# Reshaping a minibinder against a PEP-CTERM protein

Target, a PEP-CTERM sorting domain-containing protein from a Planctomycetota bacterium: MGRKSQAWIATAGLVVLLAGVQSAWATTIATFADPTIDTSPIVPLFTVSGGTITGGWTGTGLNLELADPPIPSNPTATMFNDVIFEFAPMIYVGTPTNGVVMGGQFRLYKRDNSQPGNKGAELLRIDFQQAYLTRSAVGADNIFSDNGVVFTAYGVPLDLEEETFAFSFANQKLTPPSGYTATASFTSSAVPEPATLLVLLGGLPLVMVRRR

Starting binder, 76 residues: GMILMLGKYKIRVLLAAFPVKGKIQVSLNAMYKDVNGNPVLLAKLVVVDTDEEAEKEMEEFVKEVIEYVKEDMKKE

The two are predicted to dock like this:
């Protein structure tokens, strides 16, 4: 339980102290992964071919760890089992291993077998205007490029900064003439908006002065 | 997530360990922009058996990223 909950053990315990290197931590919004990365058969999350990226996951076994509200100030998360991962085909320019994705939207739904497509409440939506596609990843950020990354969690667009996500690819299997399929694992991070952080810190004295 | 500052380079490092069927999937990514404005996206995904192995993979990846960026710095 404790050693399997979130990535906090691995991220919190990692300290890199080198001359000229400074580090800081950011909030993890969500993680999930293809449940078949190390199984037989492998069922990929993505197909990259012909200028498009397609895929998703509608079966069981894909589990989403999603930060609990209020985000980012709540350090806890909930595991949602058997979620549905879905997105409309995305367009990329360049090659399947060195390209730019021209925007997209990922959605994760709570499983509700009484609904069409087994799709219950939308748990997480990720919008972006541009992402980078390599042999081993697809990812986007609001740090180095304004890729327009927005996380919407529990139906609420989050007001964050430096939003970043990546899918790390594994088990890439070539599909002629130059495409591939891949399993993948999703990671994400962001930092609190500075104004939101200042309001939270400044609000504590006001609450204490005014009884809460 | 981790933010590294190495000279003028800001590097976003994404590290996650995700338990699946008694194993741990370790997702490792790093992003930065080189001096020419070109995006660099580094990635590694491994499956390990223990929390200790996952931590080791994360530490090694961070070291590899730092070395990769330092190599880029020499091209200037």
């Amino acid at each position: 339980m404790g050693r399997k909950s979130q990535a906090w053990i691995a991220t919190a315990g990692l300290v890199v102290l080198l001359a000229g290197v400074q580090s800081a931590w950011a909030t993890t919004i969500a993680t999930f992964a293809d449940p078949t990365i190390d199984t037989s058969p492998i069922v990929p999350l993505f197909t990259v071919s012909g200028g498009t990226i397609t895929g998703g996951w509608t079966g069981t076994g894909l589990n989403l760890e999603l930060a609990d509200p209020p985000i980012p100030s709540n350090p806890t998360a909930t595991m949602f089992n058997d979620v549905i991962f879905e997105f409309a085909p995305m367009i990329y320019v360049g090659t399947p291993t060195n390209g730019v994705v021209m925007g997209g939207q990922f959605r994760l739904y709570k499983r509700d077998n009484s609904q069409p497509g087994n799709k219950g409440a939308e748990l997480l939506r990720i919008d972006f205007q541009q992402a980078y596609l390599t042999r081993s990843a697809v990812g986007a950020d609001n740090i180095f490029s304004d890729n327009g990354v927005v996380f919407t969690a529990y139906g609420v667009p989050l007001d964050l900064e430096e939003e970043t996500f990546a899918f790390s690819f594994a088990n890439q299997k070539l599909t002629p003439p130059s495409g591939y399929t891949a399993t993948a694992s999703f990671t994400s991070s962001a930092v609190p908006e500075p104004a939101t952080l200042l309001v939270l810190l400044g609000g504590l004295p006001l609450v204490m002065v005014r009884r809460r | 997530g981790m933010i590294l500052m190495l000279g003028k380079y800001k590097i976003r490092v994404l590290l996650a360990a995700f338990p699946v069927k008694g194993k741990i999937q370790v997702s490792l990514n790093a992003m930065y922009k080189d001096v020419n404005g070109n995006p660099v996206l580094l990635a590694k995904l491994v499956v390990v058996d223990t929390d200790e192995e996952a931590e080791k993979e994360m530490e090694e990846f961070v070291k590899e990223v730092i070395e990769y960026v330092k190599e880029d710095m020499k091209k200037e």

The site centers on target strands bearing Thr164, Ser168, Thr187 and Ser189, with loop residues such as Pro35, Ser136 and Phe144 nearby. The binder covers it with strands 2 to 4, while its first strand pairs with the target's Gln22 and Ala24.

All structures and effects on binding here are computed predictions, with nothing measured. Each variant is built on, and compared with, the best design so far, the incumbent.

## 1. Position 20

Phenylalanine in place of Val20, on binder strand 2, gives a poorer predicted binder. Valine rests against the target's Pro35, and the ring extends that contact to Ile37 and Asp38. Meanwhile, binder Leu14 loses touch with target Thr164. The bulk may disturb the fit elsewhere, but the contacts offer no clear explanation. Valine stays.

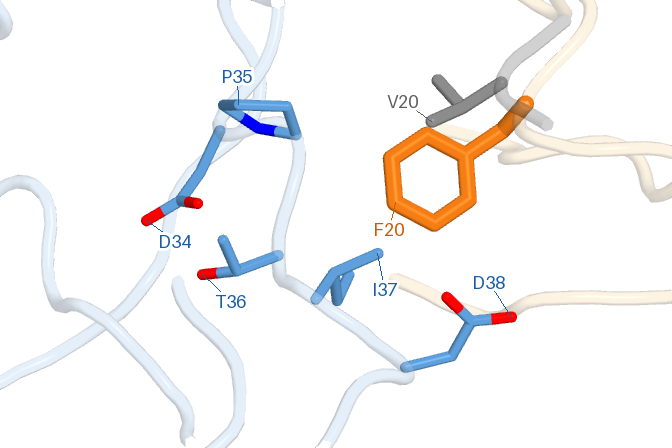
Phenylalanine (orange) in place of Val20 (gray), with target residues Pro35, Ile37 and Asp38 in blue. In every panel, a dashed line is a polar contact in that particular model; the description keeps to bonds found in a majority of the models.

## 2. Position 43

With methionine in place of Ala43, on strand 4, the binder ranks far worse. Alanine's methyl group lies against the target's Ser136, whereas the variant has no reliably modelled binding arrangement. There is probably too little room for a long side chain, and the change is dropped.

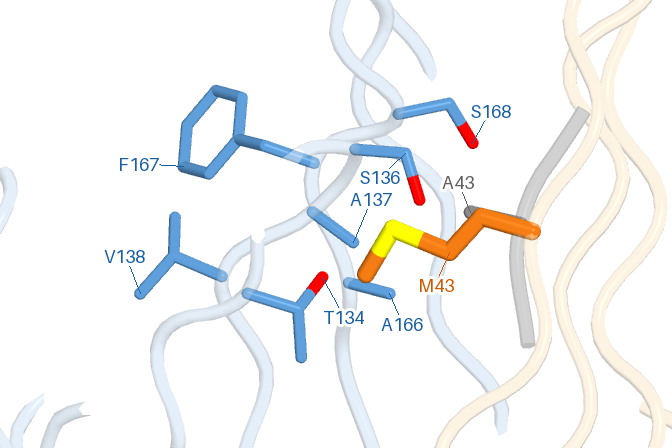
Methionine in place of Ala43, overlaid on the earlier design's pose, near target Ser136, Ala137 and Ser168.

## 3. Position 16

Leucine in place of Ala16, on strand 2, leaves predicted binding about the same. It keeps alanine's contact with target Thr187 and also reaches Thr31, while binder Arg12 loses its hydrogen bond to target Thr164. The extra bulk seems to fit without helping, so alanine remains.

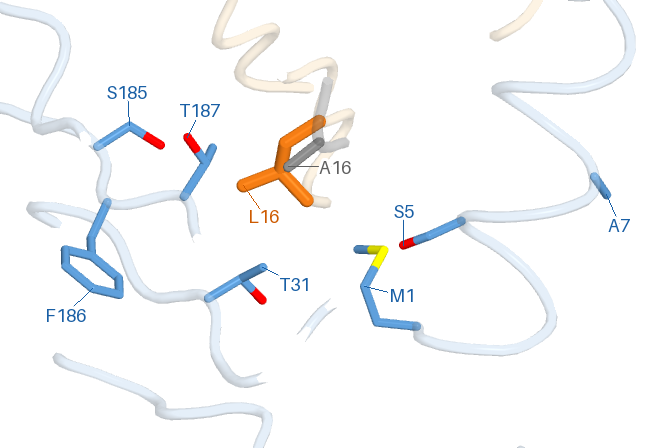
Leucine in place of Ala16, beside target Thr31 and Thr187.

## 4. Position 43

Glycine in place of Ala43 is predicted to bind more tightly. The contact with target Ser136 becomes a hydrogen bond from the binder's backbone, and nearby binder Leu41 gains contact with target Tyr132. Removing the methyl group probably lets strand 4 approach more closely, which also fits the methionine result. This variant becomes the incumbent.

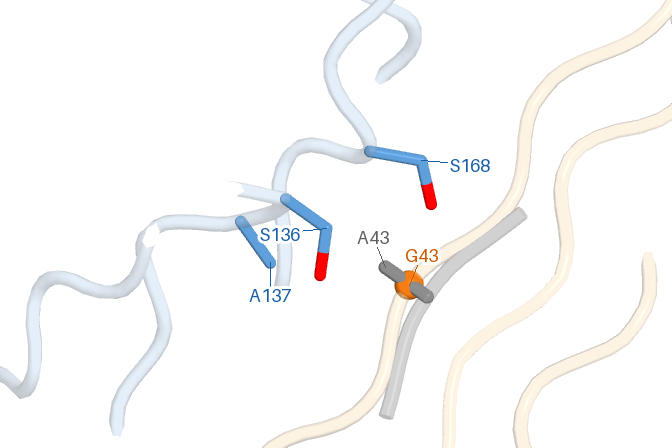
Glycine in place of Ala43, with target Ser136, Ala137 and Ser168.

## 5. Position 45

The variant with glutamine in place of Leu45, on strand 4, ranks about level. Leucine touches the target's Ile37, Ser168, Phe169, Ala170, Ala184 and Ser185. Glutamine keeps only Ile37 and Ser168 but hydrogen-bonds to the latter's backbone, while binder Ser27 loses its own bond to Ser168. The polar gain may offset the losses. Leucine is retained.

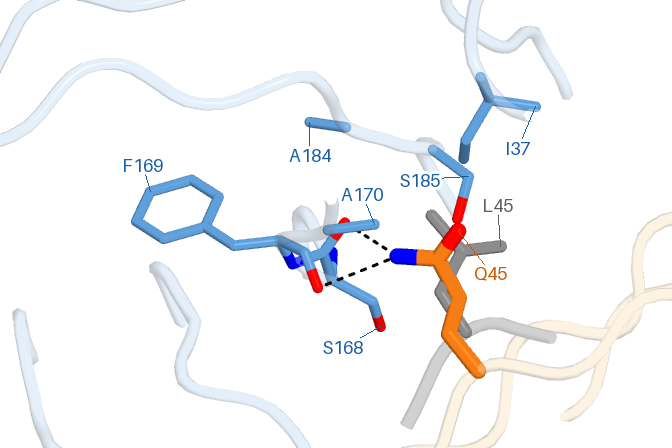
Glutamine in place of Leu45, among target Ile37, Ser168, Ala170 and Ser185.

## 6. Position 12

Asparagine in place of Arg12, on strand 2, makes a better predicted binder. Arginine forms a salt bridge with target Glu162 and hydrogen bonds to that residue's backbone, Thr164 and Ser189. Of these, asparagine keeps only the Thr164 bond, though it still lies against target Ile143 and Phe144. Binder Leu41 also gains a backbone hydrogen bond to target Thr134.

A compact amide may seat the sheet more easily than a long, charged side chain, even at the price of a salt bridge. Asn12 is carried forward.

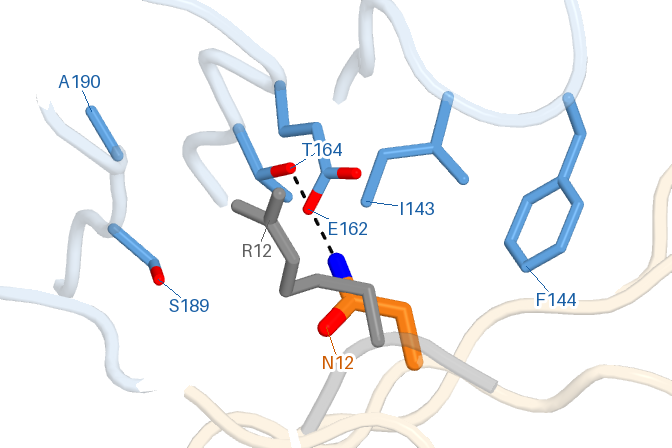
Asparagine in place of Arg12, near target Ile143, Phe144, Glu162 and Thr164.

## 7. Position 23

Predicted binding weakens with phenylalanine in place of Lys23, on strand 3. Lysine forms a salt bridge with target Asp38, which the ring only grazes. Binder Ala17, Ile24 and Ala54 also lose contact with target Trp8. A hydrophobic ring is a poor partner for a carboxylate, and the loosening around Trp8 may add to the cost. Lysine stays.

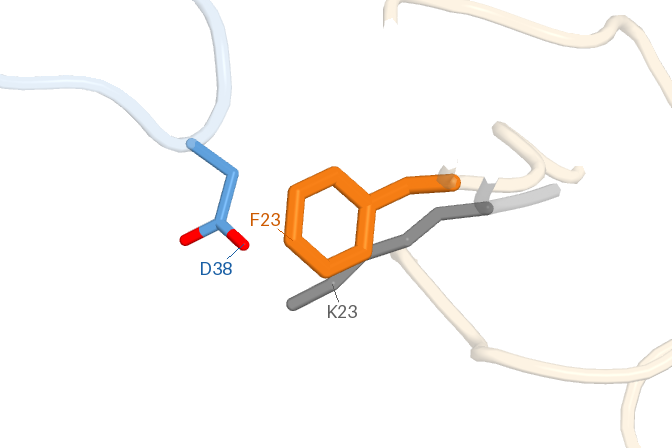
Phenylalanine in place of Lys23, with target Asp38.

## 8. Position 18

With asparagine in place of Phe18, on strand 2, the design ranks better and becomes the incumbent. The ring lies against target Thr31, Asn63 and Met79, whereas the amide hydrogen-bonds to Thr31 and touches Ala33. Binder Gln25 gains contact with target Ala33 and Asp34, suggesting that the smaller residue lets this region settle closer.

Binder Lys23 loses its salt bridge to target Asp38 here, so that pairing is apparently dispensable.

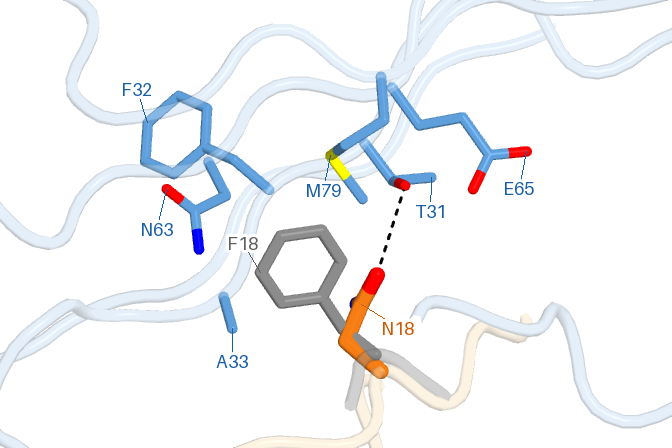
Asparagine in place of Phe18, with target Thr31, Ala33, Asn63 and Met79.

## 9. Position 5

Glutamine in place of Met5, on strand 1, is predicted to bind about as well. Both residues pair with target Gln22 through a hydrogen bond between backbones, which plausibly explains why the side chain matters little. Methionine is kept.

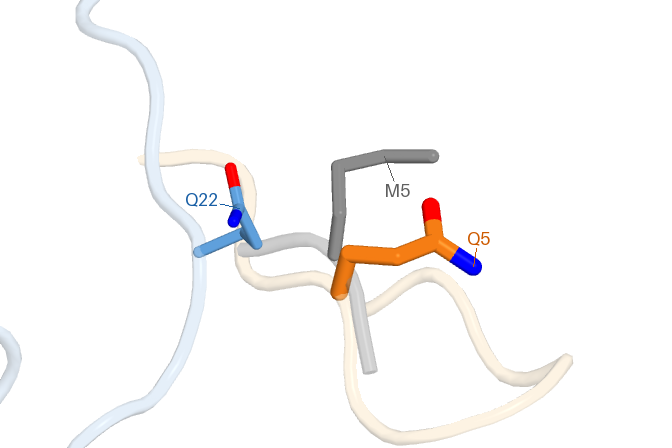
Glutamine in place of Met5, beside target Gln22.

## 10. Positions 14, 19, 38 and 51

This variant has asparagine in place of Leu14 and glutamate in place of each of Pro19, Asn38 and Asp51. It is predicted to bind better, and all four changes enter the incumbent.

On strand 2, Leu14 touches target Thr164, Thr187 and Ser188. Asparagine keeps the Thr187 contact and hydrogen-bonds to Ser189, while binder Asn29 gains a bond to Thr187. Amides are a natural match for these hydroxyl groups.

Binder Glu19, also on strand 2, reaches target Lys4, and Glu51 in the binder's helix reaches target Trp8. Neither predecessor holds a steady contact in the previous incumbent. Binder position 38, on strand 4, has none before or after. No single change can be credited with the gain.

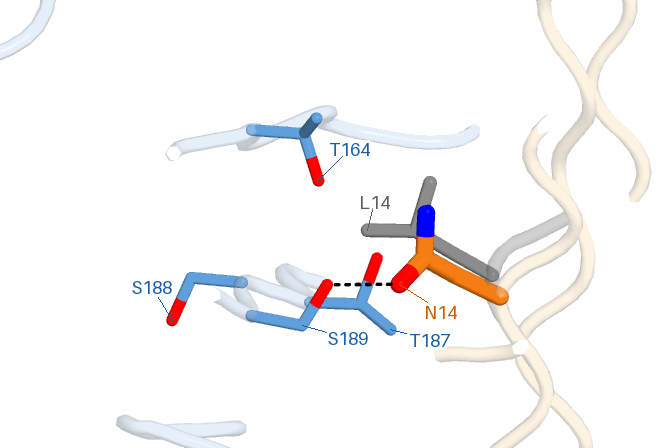
Asparagine in place of Leu14, with target Thr164, Thr187, Ser188 and Ser189.

## 11. Position 59

Leucine in place of Glu59, in the binder's helix, ranks much the same. Glutamate lies against target Val15, but leucine scarcely reaches it. A hydrophobic side chain seems to offer little at that distance, and glutamate remains.

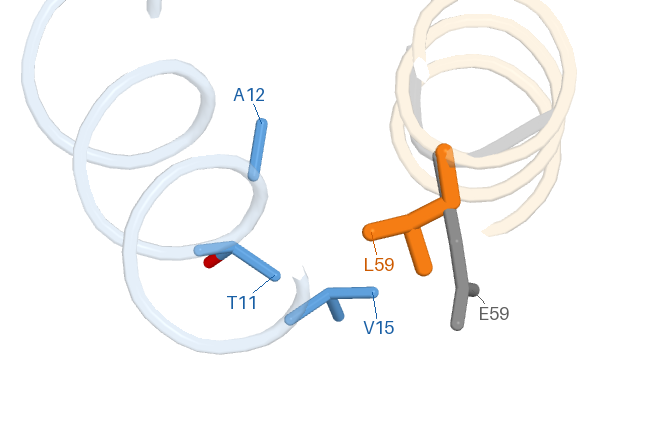
Leucine in place of Glu59, near target Thr11, Ala12 and Val15.

## 12. Position 19

Restoring proline in place of Glu19 makes little difference to predicted binding, although the contact with target Lys4 disappears. This suggests that the gain in variant 10 does not depend on Glu19. The incumbent keeps it nonetheless.

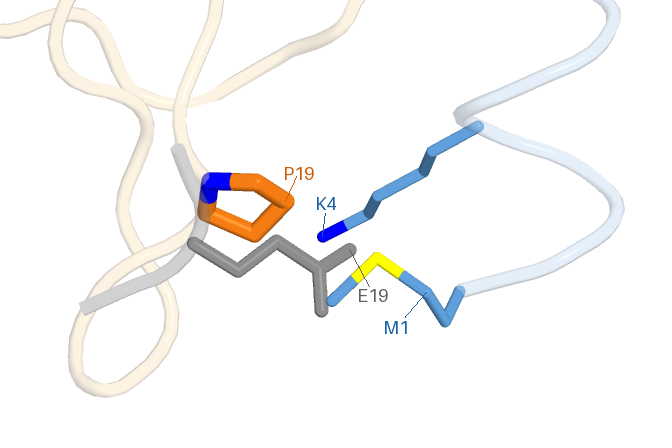
Proline in place of Glu19, with target Met1 and Lys4.

## 13. Positions 6, 18, 33 and 43

Here the binder takes methionine in place of Leu6, leucine in place of Asn18, glutamine in place of Lys33 and lysine in place of Gly43. It is a far poorer predicted binder, and none of these changes is kept.

In the incumbent, Leu6 on strand 1 touches target Val21, and Asn18 touches target Ala33. Lys33 on strand 3 rests on target Phe144 and hydrogen-bonds to its backbone, while Gly43 bonds to target Ser136. The variant yields no dependable complex to compare. Lys43 is a suspect, given the methionine result there, but the other changes may contribute.

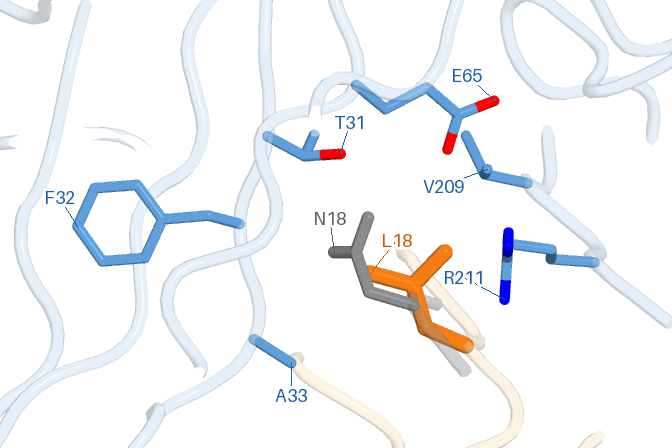
Leucine in place of Asn18, near target Thr31, Phe32, Ala33 and Glu65.

## 14. Position 42

The ranking hardly moves with phenylalanine in place of Leu42, on strand 4. Leucine only brushes target Ser136, and the ring does little more, skimming Ser136 and Ala137. Unlike its neighbor at 43, this position appears to have room to spare. Leucine stays.

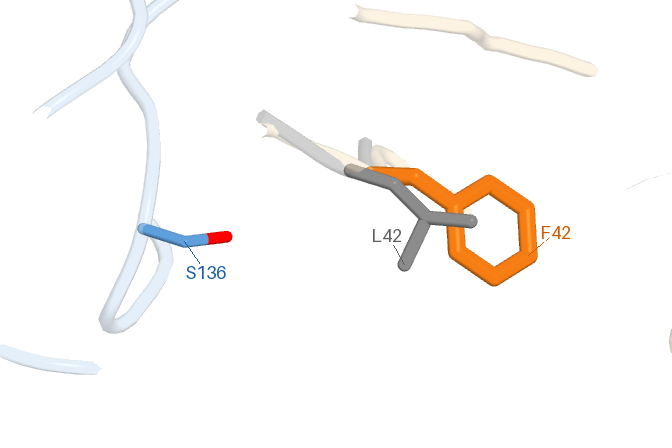
Phenylalanine in place of Leu42, beside target Ser136.

## 15. Positions 17, 19, 27 and 41

This variant carries threonine in place of Ala17, lysine in place of Glu19, asparagine in place of Ser27 and glutamate in place of Leu41. It is predicted to bind far more weakly, so the incumbent stands.

On strand 2, binder positions 17 and 19 lose target Trp8 and Lys4, respectively. On strand 3, Asn27 keeps serine's hydrogen bond to target Ser185 and adds bonds to its backbone and to Ser168. On strand 4, Glu41 still touches target Ala137 and Val138 and bonds to the backbone of Gly139, but gives up leucine's contacts with Tyr132 and Thr134.

The binder shifts, and strand 1 loses its pairing with target Gln22 and Ala24. Placing a charge on leucine's largely nonpolar patch is a plausible cause, though no variant isolates it.

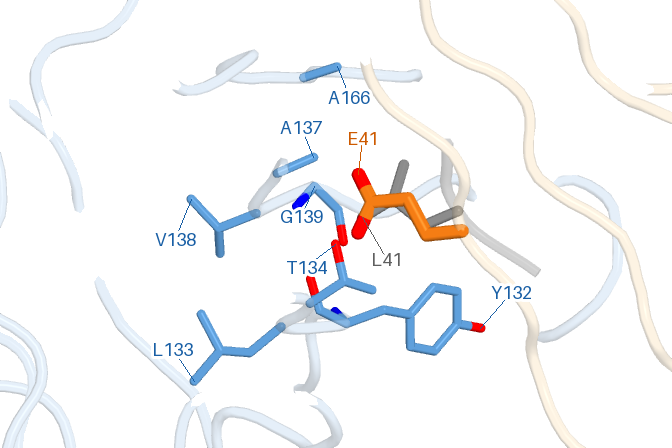
Glutamate in place of Leu41, with target Tyr132, Thr134, Ala137, Val138 and Gly139.

## The best design and what the target favors

Variant 10 is the overall best. It combines Asn12, Asn14, Asn18, Glu19, Glu38, Gly43 and Glu51, ranks far better than the start, and has a confidently predicted interface.

Final sequence: GMILMLGKYKINVNLAANEVKGKIQVSLNAMYKDVNGEPVLLGKLVVVDTEEEAEKEMEEFVKEVIEYVKEDMKKE

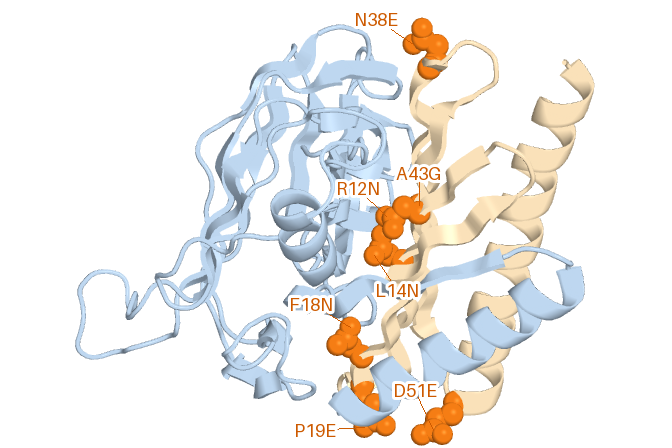
The final complex, with the target in pale blue, the binder in pale orange and side chains that differ from the start as orange spheres.

The predictions favor a close-fitting sheet with compact polar side chains. Asparagine helps individually at binder position 12, facing target Thr164, and at 18, beside target Thr31 and Ala33. Binder Asn14, Ser27 and Asn29 hydrogen-bond to the target's serine and threonine surface, though none is tested alone. At position 43, glycine is preferred, with its backbone bonding to target Ser136.

The best model also has binder Leu41 on the target patch from Tyr132 to Gly139, and binder Lys10, Met31 and Lys33 around target Phe144. Strand 1 pairs through its backbone with target Gln22, Ala24 and Ala26. Binder positions 5, 16, 19, 42, 45 and 59 tolerate the alternatives tried.

The predictions argue against a long side chain at binder position 43, against phenylalanine at 18, 20 or 23 and, less certainly, against a charge at 41. Across these variants, a close backbone fit seems to matter more than extra bulk or any particular salt bridge.